The target was a helicase associated domain-containing protein from Streptomyces, possibly a single domain of it: MDWQRHYRVLADLVDADGHLPDVAPGVLMDGDDIGKWLQQQKQSDTWTRLLPEQQERLSTLGMQPARPAPAPAVKGGRKTSTAFKRGVQALAQYIDREGHHRVPRGHSEEIAVEGEAAPVAVRLGVFMSNTKARRDKLTHDQRTALTALGIDWA

The starting design was a 90-residue minibinder: GEVYEFEGFRVEVNEVEPLYEDEEDGYVSIFIEVPPERRDELRRLFRLLVRDKTIETLDLKGNELDVFLSKKDGERMLRTIERLIRRVRQ

A model of the two together, with the target as the first chain:
Amino acid sequence: MDWQRHYRVLADLVDADGHLPDVAPGVLMDGDDIGKWLQQQKQSDTWTRLLPEQQERLSTLGMQPARPAPAPAVKGGRKTSTAFKRGVQALAQYIDREGHHRVPRGHSEEIAVEGEAAPVAVRLGVFMSNTKARRDKLTHDQRTALTALGIDWA
Amino acid sequence: GEVYEFEGFRVEVNEVEPLYEDEEDGYVSIFIEVPPERRDELRRLFRLLVRDKTIETLDLKGNELDVFLSKKDGERMLRTIERLIRRVRQ
Repeated sequence: MDWQRHYRVLADLVDADGHLPDVAPGVLMDGDDIGKWLQQQKQSDTWTRLLPEQQERLSTLGMQPARPAPAPAVKGGRKTSTAFKRGVQALAQYIDREGHHRVPRGHSEEIAVEGEAAPVAVRLGVFMSNTKARRDKLTHDQRTALTALGIDWA
Repeated sequence: GEVYEFEGFRVEVNEVEPLYEDEEDGYVSIFIEVPPERRDELRRLFRLLVRDKTIETLDLKGNELDVFLSKKDGERMLRTIERLIRRVRQ
């Protein structure tokens, strides 16, 4: 998708409010993180490489290039939750049974968990949807676990 | 999850488990769905919610909108969404 499409989505938000809202990373339209795109446009290297017309159009919306920020902390070292591990287990079981990973949002999958006397119910449809929305926050290990099951959320 | 209907918008609240062991609070997903012909109303709701800084992820796909945020803000956000739905309905 190109610069023009992202610009139009952003400009539509301005027209609704009369001013550009503070669109943060995590605001998505049809899978595209518009807030992340805007943040990228503000970065010094990106901003200086825009055409003068592109700079003028963003400036007309009220956007100004950001100052260089300190590098964010590396996302390594955080431990995967038990809930995420159970989500992956449930997904693996679903795929093995169904032959695909298209999980209905309302689907709940029961799994056997070591140390639990009764099956554990996992709301797999919600897990899939919300994990995809938060995919930029996944650790390397979490991404690897999903990729091993054939999940590739670019 | 708890399911509500506000002015024909289907609203489902689900608790969402954390990604990491060290996350202190849980999350909620407030999933909002409309018939396809009412997508413009949902888009207007989306525009109003973009400003709310407590929302971690706001994901609009066609006739579906998912509002993901900390569990501690969930009840307030649900009441906000109900009020905003009445405002965008025309």

At the site, binder loop residues 16–22 ran along target Arg78–Phe84 and Asn130–Gln142. Binder strand 4 paired through its backbone with target Gly26, Leu28 and Asp30, while binder helix 1 faced target Asp12, Leu13 and Val27. All structures and outcomes were computed rather than measured, by evaluating the interface in predicted complexes. Each trial mutated the parent sequence, meaning the best binder so far.

## Trial 1: Phe31 and Leu58

Together, p.Phe31Tyr and p.Leu58Met were predicted to be tolerated, without displacing the parent sequence. On strand 3, tyrosine lay against target Arg105 as phenylalanine had. On strand 4, methionine added contact with target Val27 and preserved the backbone pairing, which needs no particular side chain.

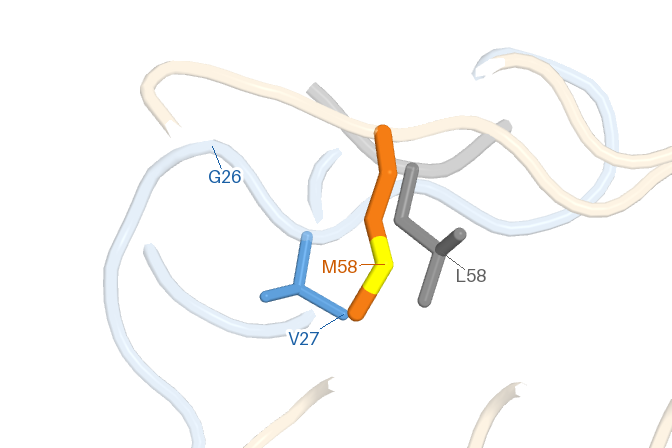
The p.Leu58Met site, with the old side chain gray, the new one orange, and target Gly26 and Val27 blue. Here and below, any dashes link polar atoms that lie close in one sampled model; the description keeps to bonds found in a majority of the models.

## Trial 2: Glu15 and Ser29

The mutations p.Glu15Tyr and p.Ser29Thr left expected affinity about the same and were not kept. Glu15 on strand 2 had no stable partner, and tyrosine only grazed target Asn130. On strand 3, threonine exchanged serine's hydrogen bond to target Arg105 for one to Asn130.

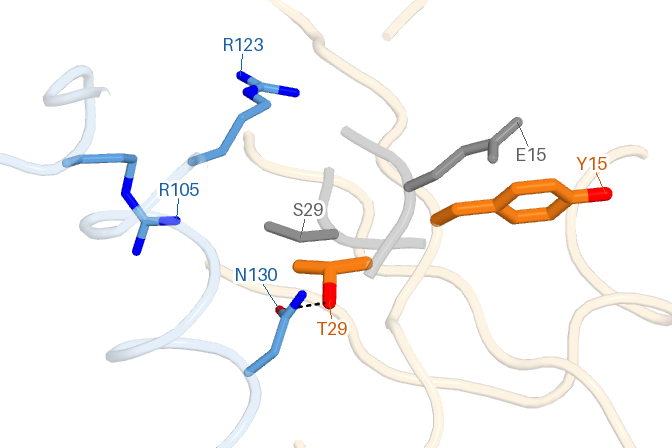
Mutations p.Ser29Thr and p.Glu15Tyr with target Arg105, Arg123 and Asn130.

## Trial 3: Glu15 and Leu19

With p.Glu15Trp and p.Leu19Asn, the design was far less likely to bind, by the model, and was discarded. It could not be placed reliably on the target. In the parent sequence's loop, Leu19 nestled among target Phe84, Arg134 and Leu138. Polar asparagine probably suited that largely hydrophobic pocket poorly, although the tryptophan may have contributed.

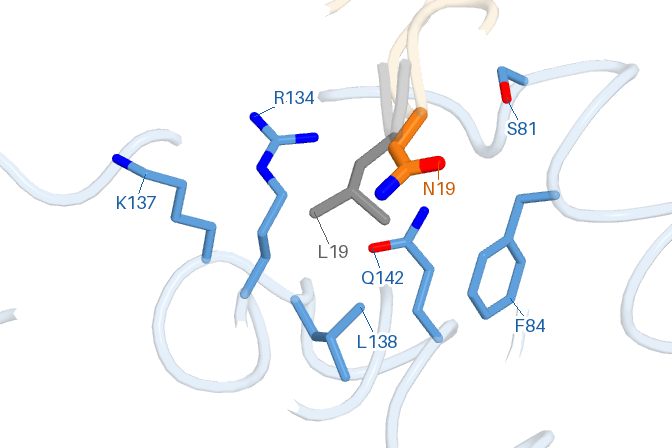
Mutation p.Leu19Asn with target Ser81, Phe84, Arg134 and Leu138.

## Trial 4: Arg47

The helix 1 mutation p.Arg47Lys was predicted to be neutral, so the parent sequence stood. Lysine maintained the salt bridge to target Asp12 and also bonded to its backbone, suggesting that either positive side chain served.

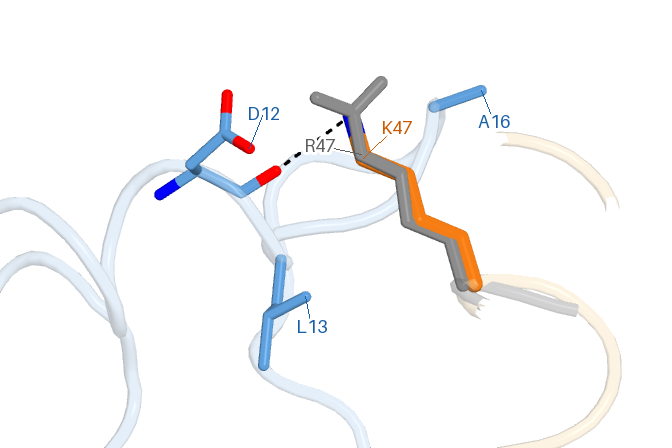
Mutation p.Arg47Lys with target Asp12, Leu13 and Ala16.

## Trial 5: Thr57

On strand 4, p.Thr57Phe was predicted to strengthen binding greatly and entered the parent sequence. Threonine had rested against target Ala133, whereas phenylalanine also reached Gly26, Leu28 and Lys132. The ring probably filled space between the target's paired strand and neighbouring helix, burying nonpolar surface. Salt bridges also appeared from binder Glu23 and Asp59 to target Arg134 and Lys132, respectively.

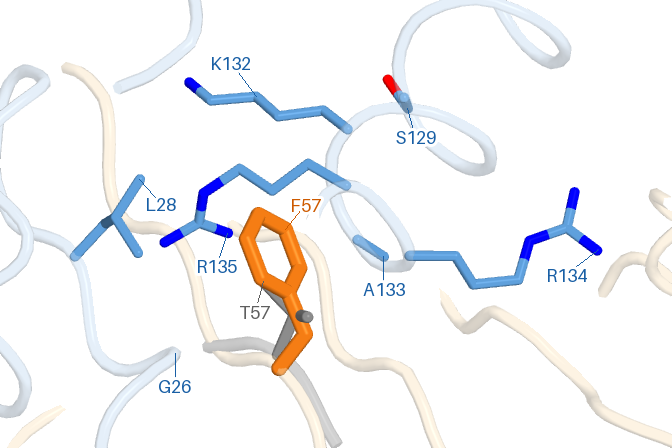
Mutation p.Thr57Phe with target Gly26, Leu28, Lys132 and Ala133.

## Trial 6: Tyr27

The strand 3 mutation p.Tyr27Glu was expected to reduce affinity and was dropped. Tyrosine's hydrogen bond to target Lys137 gave way to salt bridges with Arg134 and Lys137. These contacts did not explain the decline, though exposed ion pairs often barely repay the cost of shedding water.

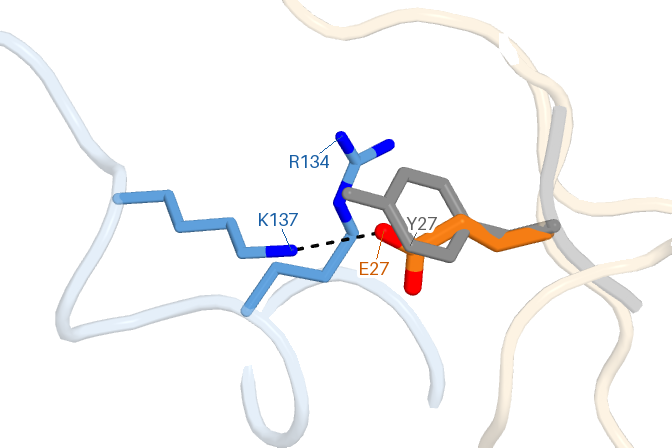
Mutation p.Tyr27Glu with target Arg134 and Lys137.

## Trial 7: Val16, Leu19, Leu58 and Asp59

Combining p.Val16Ala, p.Leu19Trp, p.Leu58Met and p.Asp59Glu was predicted to be severely damaging, and the set was rejected. Tryptophan retained leucine's partners and added target Asn130 and Thr131, but nearby binder Glu17 lost its backbone hydrogen bond to target Arg134. The other mutated positions kept their main contacts. The bulky ring may have strained the loop, although its effect was not isolated.

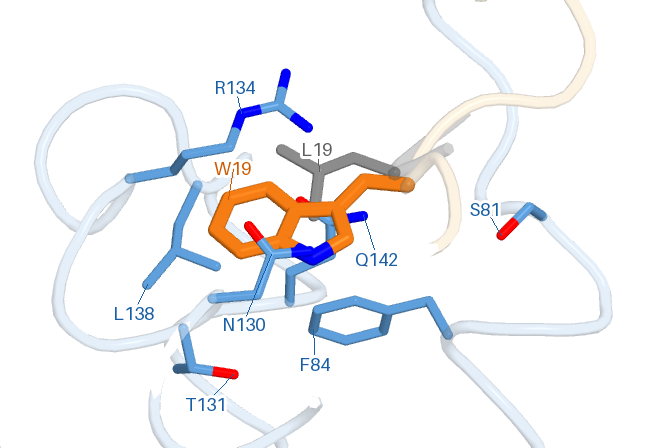
Mutation p.Leu19Trp with target Phe84, Asn130, Thr131, Arg134 and Leu138.

## Trial 8: Phe46 and Phe57

The pair p.Phe46Ala and p.Phe57Thr weakened predicted binding and was not retained. On helix 1, alanine lost phenylalanine's packing against target Val27 and Met29. Threonine bonded to the backbone of target Ala133 but no longer reached Leu28 or Lys132. Either loss of nonpolar contact could have mattered.

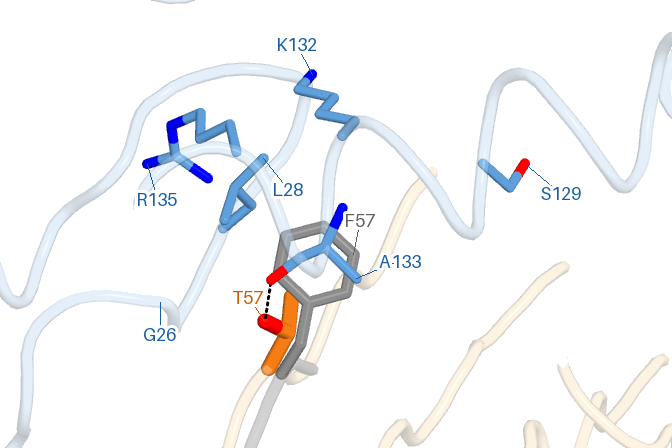
Mutation p.Phe57Thr with target Gly26, Leu28, Lys132 and Ala133.

## Trial 9: Pro18, Phe31, Val50 and Gly62

A variant carrying p.Pro18Met, p.Phe31Tyr, p.Val50Ile and p.Gly62Ser was much less likely to bind, by the model, and was set aside. Isoleucine on helix 1 sat more firmly against target Leu13 and Val27, and the other sites kept their partners. Elsewhere, binder Leu19 lost a hydrogen bond to target Ser81, and binder Glu23 its salt bridge. Replacing proline or glycine may have altered loop geometry, but no single cause was established.

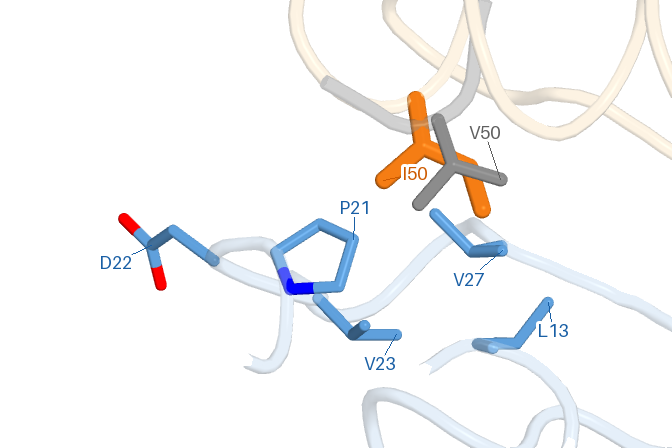
Mutation p.Val50Ile with target Leu13, Pro21 and Val27.

## Trial 10: Asn14 and Leu58

Jointly, p.Asn14Asp and p.Leu58Met were predicted to be advantageous, and both were carried forward. On strand 2, aspartate converted a hydrogen bond with target Arg123 into a salt bridge, giving up contact with Val126. Methionine preserved the strand pairing. The new charge pair seemed the likelier contributor, though neither mutation was tested alone.

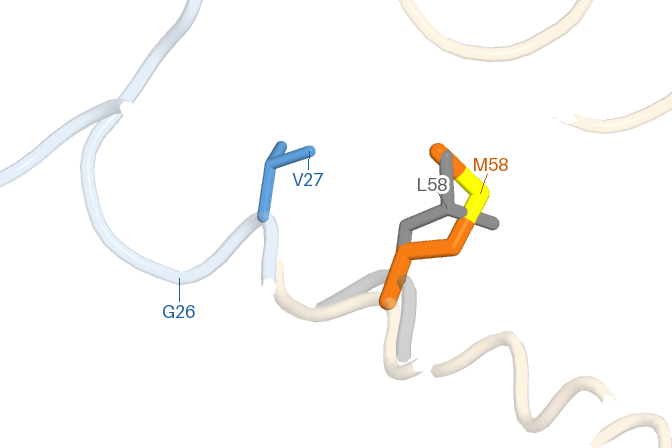
Mutation p.Leu58Met with target Gly26 and Val27.

## Trial 11: Asp25 and Phe57

Introducing p.Asp25Glu and p.Phe57Thr was expected to reduce affinity sharply, so neither was kept. Loop position 25 had no lasting target contact with either side chain. Threonine again forfeited packing against target Leu28 and Lys132, and binder Asp59 lost its salt bridge, pointing to removal of the ring as the probable cause.

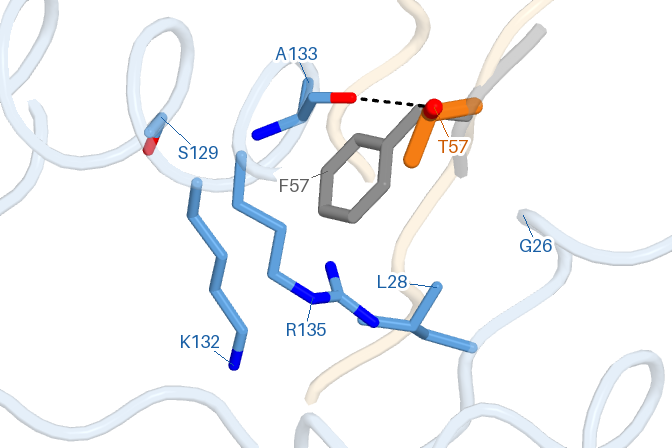
Mutation p.Phe57Thr with target Gly26, Leu28, Lys132 and Ala133.

## Trial 12: Val16, Glu17, Arg47 and Phe57

The set p.Val16Tyr, p.Glu17Asp, p.Arg47Phe and p.Phe57Val was predicted to weaken binding greatly and was discarded. In the loop, tyrosine gained contacts with target Phe127 and Thr131, but aspartate lacked glutamate's backbone hydrogen bond to target Arg134. Binder Phe47 could not form arginine's salt bridge with target Asp12. Binder Val57 fell short of target Leu28 and Lys132, suggesting that this position needed size as well as hydrophobicity, although the losses could not be separated.

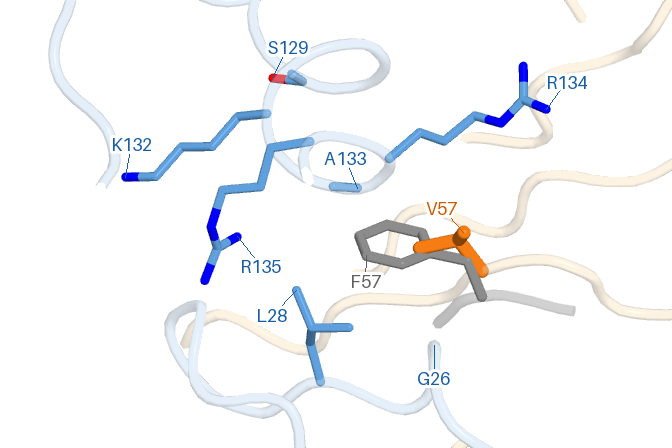
Mutation p.Phe57Val with target Gly26, Leu28, Lys132 and Ala133.

## Trial 13: Pro18, Leu19, Tyr20 and Asp22

The loop mutations p.Pro18Leu, p.Leu19Glu, p.Tyr20Phe and p.Asp22Gly were predicted to be highly damaging and were rejected. No reliable complex emerged. Plausibly, glutamate put a charge into leucine's pocket, phenylalanine lost tyrosine's hydrogen bond to the target Lys137 backbone, and glycine removed the salt bridge to target Arg78. Losing proline may also have loosened the loop.

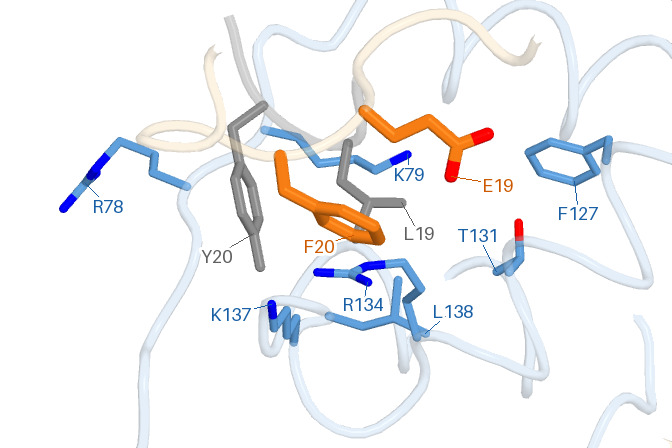
Mutations p.Leu19Glu and p.Tyr20Phe with target Arg78, Arg134, Lys137 and Leu138.

## Trial 14: Val50

Alone, p.Val50Leu was predicted to be tolerated, leaving the parent sequence unchanged. Leucine extended valine's contact with target Pro21 to Leu13 and Val27. That gain may have been offset by shifts along helix 1, where binder Arg43 took over Arg47's salt bridge to target Asp12 and lost contact with target Met29.

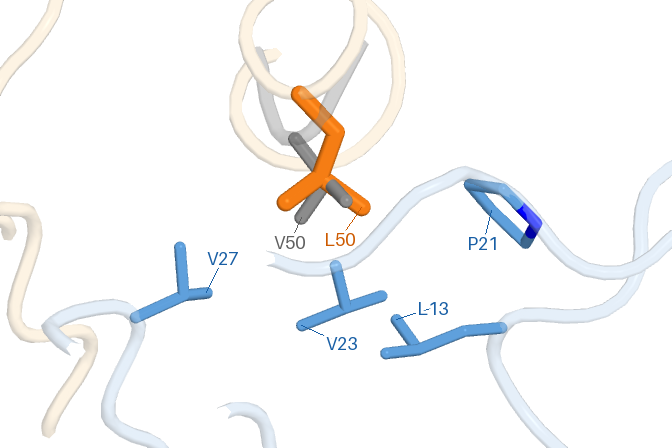
Mutation p.Val50Leu with target Leu13, Pro21, Val23 and Val27.

## Trial 15: Val16, Ser29, Glu33 and Val50

In combination, p.Val16Ala, p.Ser29Phe, p.Glu33Arg and p.Val50Leu were expected to enhance affinity, and all joined the parent sequence. Phenylalanine replaced serine's hydrogen bond to target Asn130 with packing across Ser129, Asn130 and Ala133. Alanine still touched target Asn130, arginine on strand 3 found no steady partner, and leucine repeated its broader contacts. Because p.Val50Leu alone had been neutral, the ring covering the target helix was a plausible but unproven source of the gain.

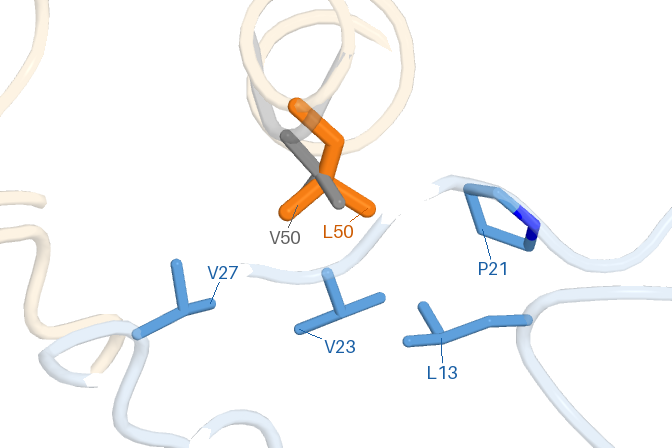
Mutation p.Val50Leu with target Leu13, Pro21, Val23 and Val27.

## Trial 16: Asp59

On strand 4, p.Asp59Glu made little difference to predicted binding and was not adopted. Both acidic side chains lay against target Leu28 and paired with Lys132. Glutamate's extra hydrogen bond to the target Gly31 backbone brought no evident benefit.

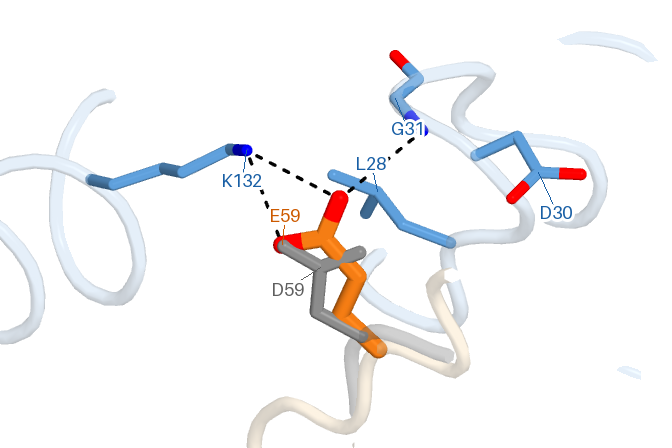
Mutation p.Asp59Glu with target Leu28, Gly31 and Lys132.

## The resulting design

The best design came from trial 15: GEVYEFEGFRVEVDEAEPLYEDEEDGYVFIFIRVPPERRDELRRLFRLLLRDKTIEFMDLKGNELDVFLSKKDGERMLRTIERLIRRVRQ

It carried p.Asn14Asp, p.Val16Ala, p.Ser29Phe, p.Glu33Arg, p.Val50Leu, p.Thr57Phe and p.Leu58Met. Its interface was confidently predicted, and it was far more likely to bind than the starting design, by the model.

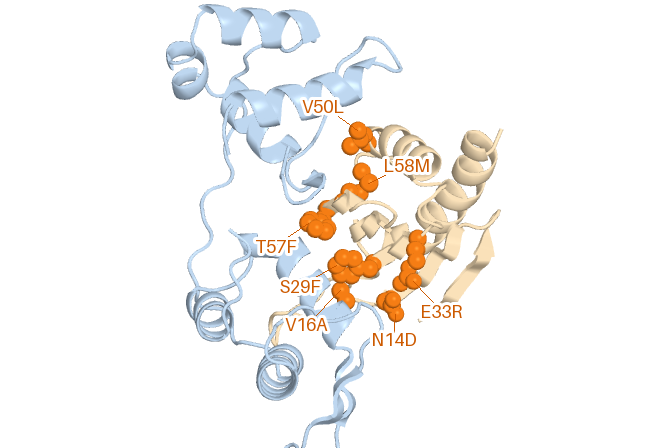
The final complex, with the target pale blue, the binder pale orange, and side chains differing from the start as orange spheres.

## What the predictions favored

The clearest preference was for phenylalanine at binder position 57, spanning target Gly26, Leu28, Lys132 and Ala133 beside the backbone pairing of binder residues 58 and 60. Combined mutations also supported keeping binder Leu19 against target Phe84 and Leu138, within a loop retaining binder Pro18, Tyr20 and Asp22. With less certainty, the predictions favored aromatic packing at binder positions 29 and 46, and an acid at 14 facing target Arg123. Binder position 47 accepted arginine or lysine, 50 valine or leucine, and 59 either acid.

The predictions argued against small branched residues at binder position 57 and, from combinations only, polar, charged or oversized residues at 19. They also disfavored trading binder Tyr27 for glutamate, despite the target's positive charges nearby.